# Mutating a minibinder against a bacterial DUF4411 family protein

Target sequence: MIYLLDANIFIQAHRVYYPFDVFPVFWDWLKGEFQKGSIKSIDLVYKEIMRQEDKLSVWCRDLDGESWLSVQDEQTQKTYADIVNWIAGQDFKQTAKDKFLNDADPWLISKAKVTQFTVVTQETSDPKSKKKIFIPDVCNVFSVPYINTIQLTRKLGARF

Starting binder, 64 residues: MKYSESARKLYRKALRMVRKGKFTKEVRKELIKEAERIIKANAGNIEMSKQYGRIILKIQRLGQ

Predicted complex (target, then binder):
């Protein structure tokens, strides 16, 4: 099983859960899993992270290019169109739809659908929300499996 | 977001139908399907796919 990290996994780990100066062992472990190929993300997540010059962007730049899957393939494009069409027909606030389509998230879910990989996200399902479109809720509609960071560490046997 | 000429043309087609009072549910669906088809046909062009995704949202909310 290969796991695809959303952008927020990196950002929240860096800012909140595993600051580099306090928890370097988490980042060493994560890099090792990328090197093994058990964890990946997508090129659009890389581009989002590179918008800021910080320790996270430096750390991500050191990963091999194979860590960042392209979303340019025909099947990912087709799945993306299906996700956008579904969102357009739903009763979300327009600002929520616009924000979700600005992010790499619909592309990540599309790649995960095509590859049958598992999405890694800290978001929790809230299908009644009109104000925000959550990754788990879209994953559920498109039959894409998802786990959180704690589940990822347990599945990959991490010991800190 | 910078829209391509083709994306702007599709949205202007939708606006013309609204102006003529001919923007039915069926027309909306057909125009969204056209945008969807363009996304699927243009593999490798992420920026064009993003533009047409935005056009789908815009067309969906017209006349509402």
């Amino acid at each position: 099983m290969i796991y695809l990290l959303d952008a927020n996994i990196f950002i929240q780990a860096h800012r909140v859960y595993y600051p580099f100066d306090v928890f370097p062992v988490f980042w060493d472990w994560l890099k090792g899993e990328f090197q093994k190929g058990s964890i990946k993300s997508i090129d659009l997540v890389y581009k989002e992270i590179m918008r800021q010059e910080d320790k996270l962007s430096v750390w991500c730049r050191d990963l091999d290019g194979e860590s960042w899957l392209s979303v340019q393939d025909e099947q990912t494009q087709k799945t993306y169109a299906d996700i956008v069409n579904w969102i357009a027909g739903q009763d979300f606030k327009q600002t929520a739809k616009d924000k979700f389509l600005n992010d790499a998230d619909p592309w990540l879910i599309s790649k995960a659908k095509v590859t049958q990989f598992t999405v890694v996200t800290q978001e929790t399902s809230d299908p009644k929300s009109k104000k925000k479109i959550f990754i788990p809720d879209v994953c559920n509609v498109f039959s894409v499996p998802y786990i959180n960071t704690i589940q990822l560490t347990r599945k990959l046997g991490a010991r800190f | 977001m910078k829209y391509s000429e083709s994306a702007r043309k599709l949205y202007r087609k939708a606006l013309r139908m609204v102006r003529k009072g001919k923007f039915t549910k069926e027309v909306r669906k057909e125009l969204i399907k056209e945008a969807e088809r363009i996304i699927k046909a243009n593999a490798g062009n992420i920026e064009m796919s993003k533009q047409y995704g935005r056009i789908i949202l815009k067309i969906q909310r017209l006349g509402q």

The site on the DUF4411 family protein is mostly helical, with a loop contributing Val71 and Gln72. The binder's second helix lies against target Gln77, Lys78 and Ala81, and the following loop meets target Gln72 and Glu74. Its third helix runs from target Leu44 and Trp107 toward Ala88 and Gln94.

All structures and binding effects here are computed rather than measured. Each candidate adds a mutation to the baseline, the best design so far, and is compared with it.

## The third helix and the loop before it

The p.Ile46Leu variant is predicted to bind far less strongly. At the start of the third helix, binder Ile46 nestles against target Leu44, Val71, Gln72 and Trp107. With leucine, the model cannot place the binder reliably. The isomers are similarly hydrophobic, which suggests that this patch is sensitive to where a side chain branches. Ile46 stays.

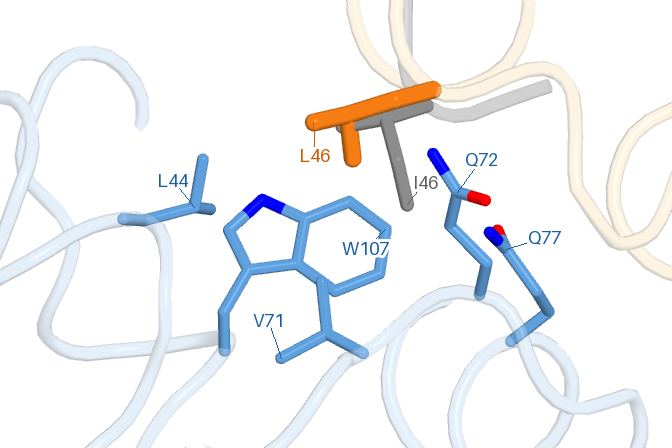
The p.Ile46Leu mutation, with the old side chain in gray, the new one in orange, and target Leu44, Val71, Gln72, Gln77 and Trp107 in blue. Each close-up shows one of several predicted models, with close polar atoms joined by dashes; the discussion ignores those that don't recur across predictions.

From what the model says, p.Ile56Met likely has little effect on binding. Binder Ile56, further along the helix, touches target Val84, and methionine also reaches Asn85. Meanwhile, binder Arg54 gains packing and a salt bridge with target Asp98. These extra contacts bring no clear predicted benefit, so the baseline keeps isoleucine.

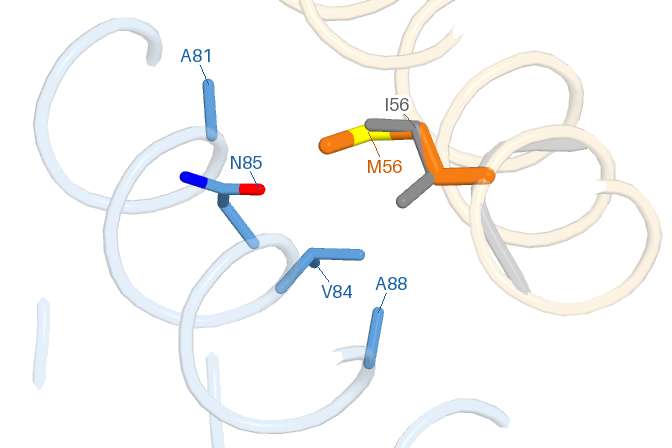
The p.Ile56Met mutation beside target Ala81, Val84, Asn85 and Ala88.

Within the binding region of the third helix, p.Arg54His is predicted to favor binding. In the baseline, binder Arg54 hydrogen-bonds to target Asn102. Histidine keeps that bond and also rests against target Asp98 and Leu101. Its compact ring plausibly suits this mixed surface by offering both polar nitrogens and a flat face for packing. His54 joins the baseline.

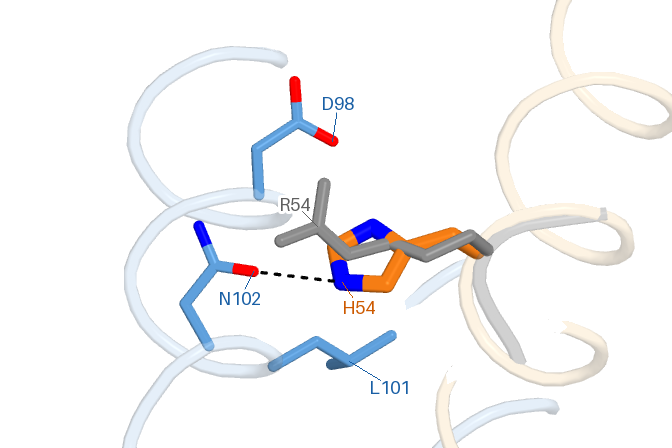
The p.Arg54His mutation with target Asp98, Leu101 and Asn102.

After p.Gly44Asp, the binder is expected to bind about as before. Gly44, in the binder's loop, makes a backbone-to-backbone hydrogen bond with target Gln72. Aspartate also has a backbone hydrogen bond to Gln72, while binder Ala43 loses touch with target Glu74. The loop appears to tolerate the added side chain without profiting, and Gly44 remains.

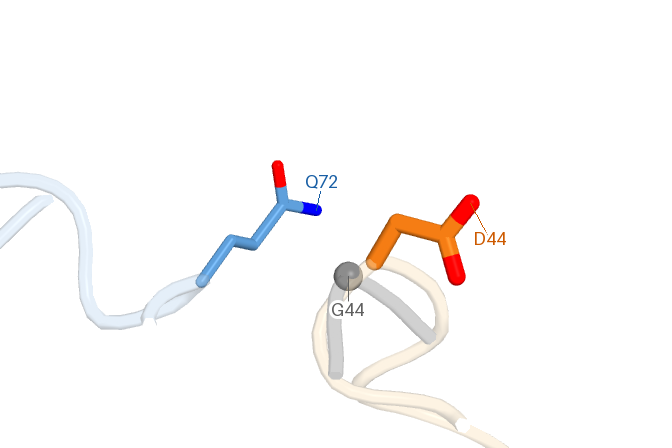
The p.Gly44Asp mutation next to target Gln72.

## The helices facing target Lys78 and Asn102

The p.Lys40Val variant is predicted to bind more strongly. Binder Lys40, late in the second helix, leans on target Lys78. Valine touches both Lys78 and Glu74, although the bond between binder Gly44 and target Gln72 disappears. One possible benefit is that a small nonpolar group now meets the target lysine without bringing another positive charge near it. Val40 is carried forward with His54.

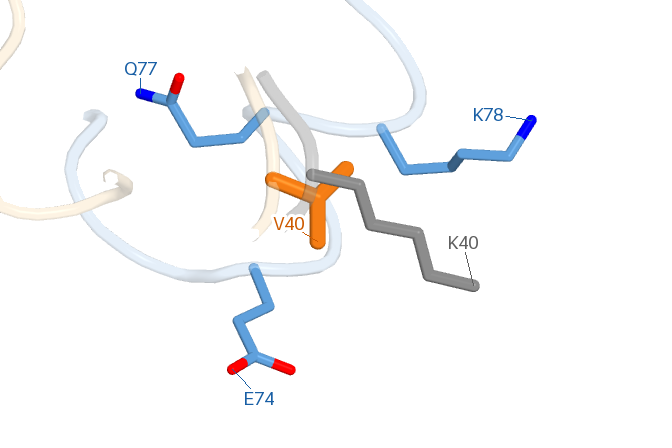
The p.Lys40Val mutation with target Glu74, Gln77 and Lys78.

According to the model, p.His54Val likely diminishes binding greatly. Binder His54 engages target Asp98, Leu101 and Asn102, whereas valine holds no lasting contact. It is probably too short to reach, and its side chain cannot hydrogen-bond. New packing between binder Glu36 and target Asn85 does not compensate, so His54 is retained.

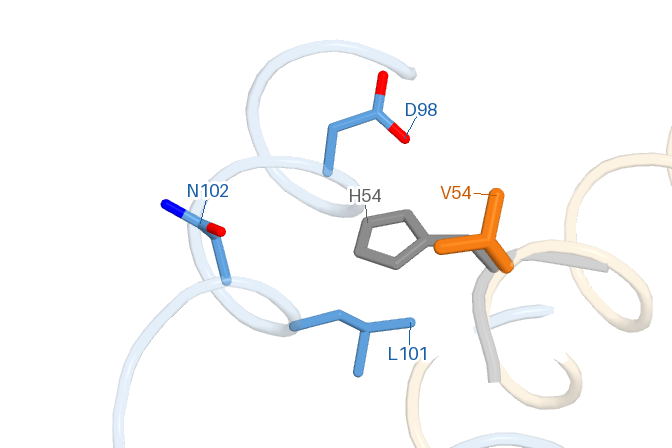
The p.His54Val mutation with target Asp98, Leu101 and Asn102.

## Along the second helix

Within the binding region, p.Val40Pro is expected to disfavor binding. Proline keeps valine's contact with target Lys78 but loses Glu74. Elsewhere, binder Gly44 regains its bond to target Gln72, and binder Glu36 meets target Asn85. Proline lacks the backbone amide hydrogen used in helical bonding, so strain in the helix may outweigh those gains. Val40 stays.

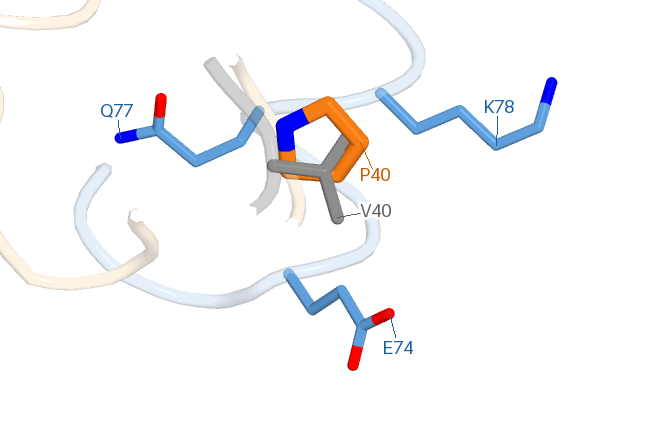
The p.Val40Pro mutation beside target Glu74, Gln77 and Lys78.

After p.Ile39Lys, the binder is predicted to bind much more loosely. Binder Ile39 sits against target Gln77, Tyr80 and Ala81, and the lysine variant yields no trustworthy bound arrangement. Burying a charge against this largely nonpolar surface would strip away its water without supplying an opposite charge, a plausible reason for the loss. Ile39 is kept.

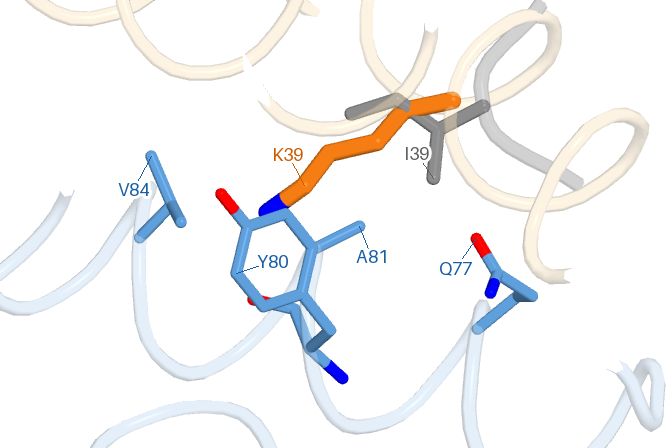
The p.Ile39Lys variant laid onto the baseline's pose, with target Gln77, Tyr80, Ala81 and Val84.

The p.Val27Met variant is computed to bind about as strongly as the baseline. Binder position 27 lies earlier in the second helix, where neither valine nor methionine consistently meets the target. That separation fits the neutral prediction, and Val27 remains.

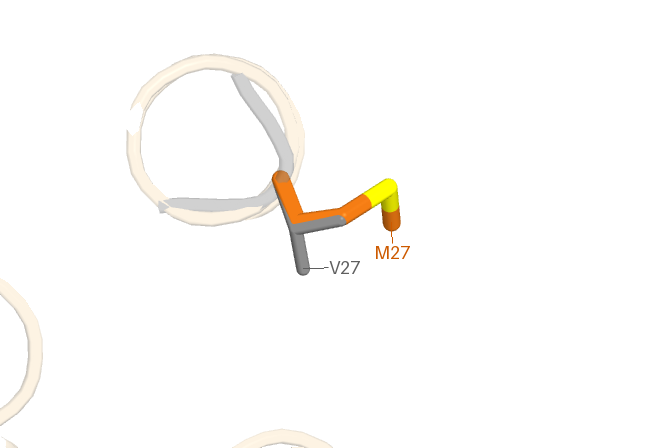
The p.Val27Met mutation, with no target residue near enough to be drawn.

## Across the target surface from Glu74 to Asn85

From what the model says, p.Ile56Leu likely diminishes binding. Leucine preserves the third helix's contact with target Val84 and adds Asn85, just as methionine does without a penalty. The local contacts therefore do not explain the drop. Binder Glu36 now lies near target Asp82, however, and repulsion between these acids may contribute. Ile56 stays.

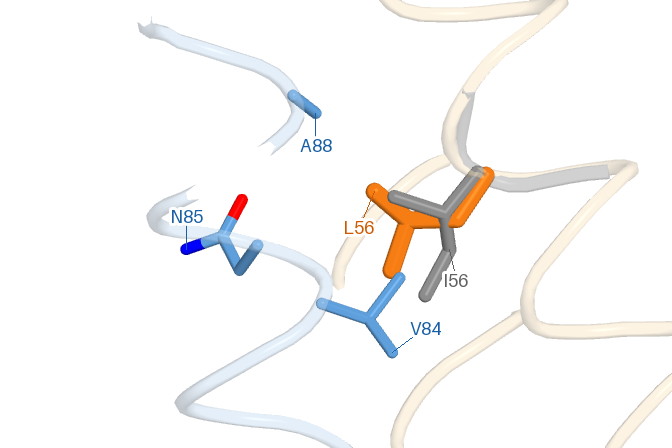
The p.Ile56Leu mutation with target Val84, Asn85 and Ala88.

On the binding face of the second helix, p.Val40His is predicted to disfavor binding strongly. Like proline, histidine touches target Lys78, loses Glu74 and comes with a restored bond from binder Gly44 to target Gln72. The ring may fit poorly where valine is comfortable, though the contacts leave the size of the loss unexplained. Val40 is retained.

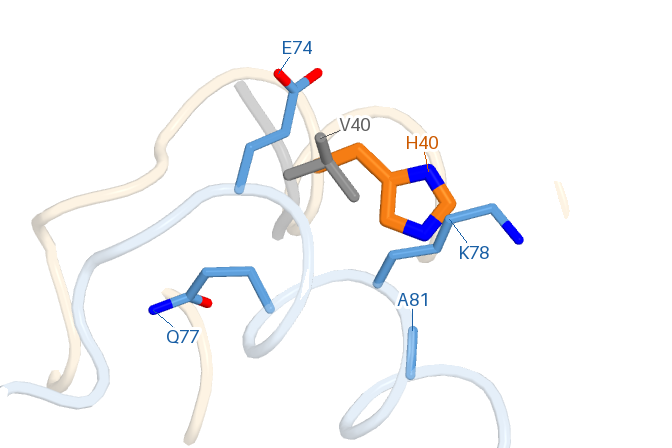
The p.Val40His mutation with target Glu74, Gln77, Lys78 and Ala81.

After p.Glu36Met, the binder is expected to bind tighter. In the baseline, Glu36 of the binder's second helix touches target Ala81 and hydrogen-bonds to Asn85. Methionine gives up the bond and packs against both residues. Nonpolar packing may be worth more here than a bond that competes with water, and removing a negative charge near target Asp82 could also help. Met36 enters the baseline.

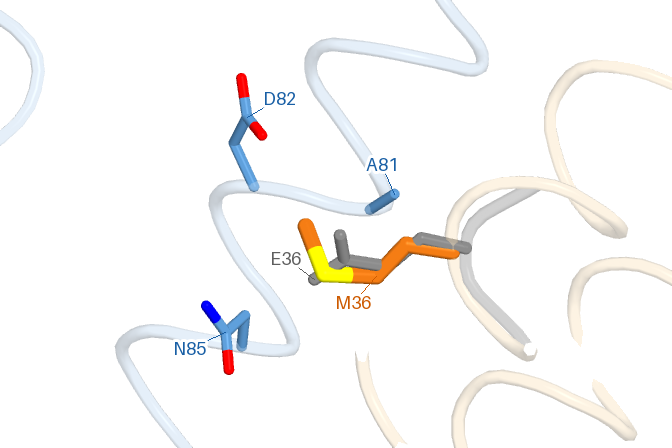
The p.Glu36Met mutation beside target Ala81, Asp82 and Asn85.

## The patches around target Leu101 and Gln77

The p.Leu57Gln variant is predicted to bind less strongly. Leu57, in the binder's third helix, lies among target Ala88, Lys97 and Leu101. Glutamine still touches Ala88 and Leu101 and hydrogen-bonds to the target backbone at Val84 and Ala88, but loses Lys97. The new bonds may not repay the cost of burying a polar amide. Leu57 stays.

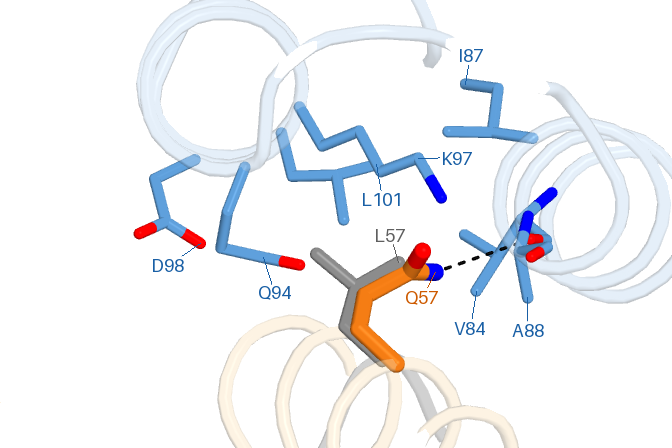
The p.Leu57Gln mutation among target residues including Val84, Ala88, Lys97 and Leu101.

By the model's account, p.Ser49Tyr likely diminishes binding sharply. Binder Ser49, early in the third helix, hydrogen-bonds to target Gln77 and tucks against Trp107. With tyrosine, no dependable complex emerges. Tyrosine also has a hydroxyl, but carries it at the far end of a ring that probably has no room here. Ser49 remains.

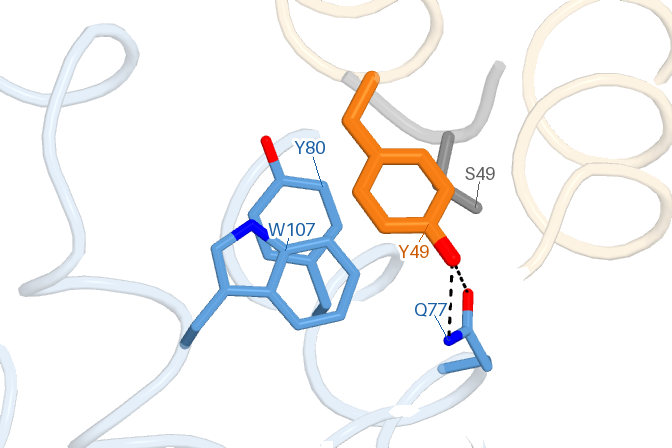
The p.Ser49Tyr mutation with target Gln77, Tyr80 and Trp107.

Within the binding region of the second helix, p.Val40Leu is expected to disfavor binding. In the current baseline, binder Val40 touches only target Lys78, and so does leucine. Contact with target Glu74 thus cannot fully explain the preference for valine. Its compact shape may simply fit better, and it is kept.

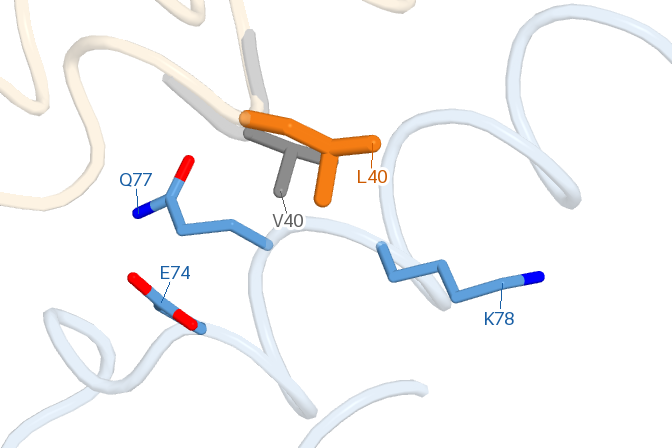
The p.Val40Leu mutation beside target Glu74, Gln77 and Lys78.

After p.Ser49Trp, the binder is predicted to bind far more loosely. Serine's contacts with target Gln77 and Trp107 give way to an uncertain placement of the whole binder. Together with the tyrosine candidate, this suggests a gap too narrow for a large aromatic group. Ser49 is retained.

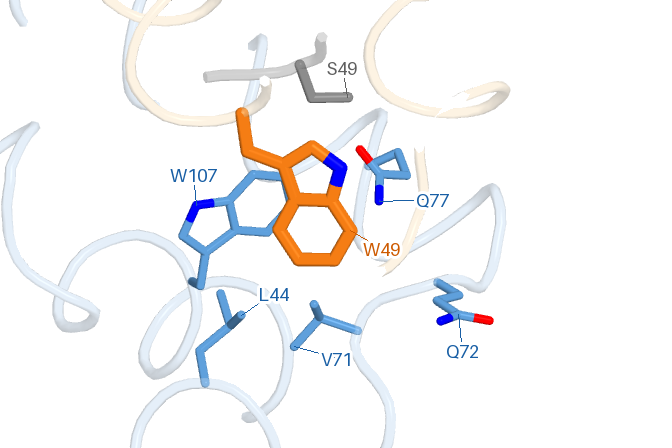
The p.Ser49Trp mutation with target Leu44, Val71, Gln72, Gln77 and Trp107.

## The interface as a whole

The best design is p.Glu36Met + p.Lys40Val + p.Arg54His. It is predicted to bind far better than the starting binder, and its interface is modelled with confidence.

Final sequence: MKYSESARKLYRKALRMVRKGKFTKEVRKELIKEAMRIIVANAGNIEMSKQYGHIILKIQRLGQ

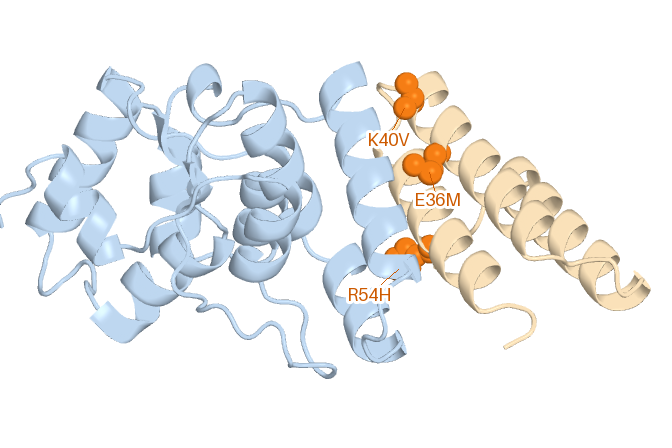
The final complex, with the target in pale blue, the binder in pale orange, and binder Met36, Val40 and His54 side chains as orange spheres.

On the binder's second helix, the predictions favor nonpolar side chains: Met36 against target Ala81 and Asn85, Ile39 against Gln77, Tyr80 and Ala81, and a compact Val40 against Lys78. On the third helix, they favor Ile46 at the target's Leu44 and Trp107 patch, Ile56 or methionine beside Val84, and Leu57 among Ala88, Lys97 and Leu101. Polar side chains are preferred where they both pack and hydrogen-bond, with a small Ser49 bonding to target Gln77 and the His54 ring bonding to target Asn102.

The same predictions argue against lysine at binder position 39, proline or larger side chains at 40, bulky aromatics at 49, valine at 54 and glutamine at 57. Even exchanging isoleucine for leucine is computed to be costly at 56, and severely so at 46. Against this target, shape and chemical fit appear to be better guides than added contacts alone.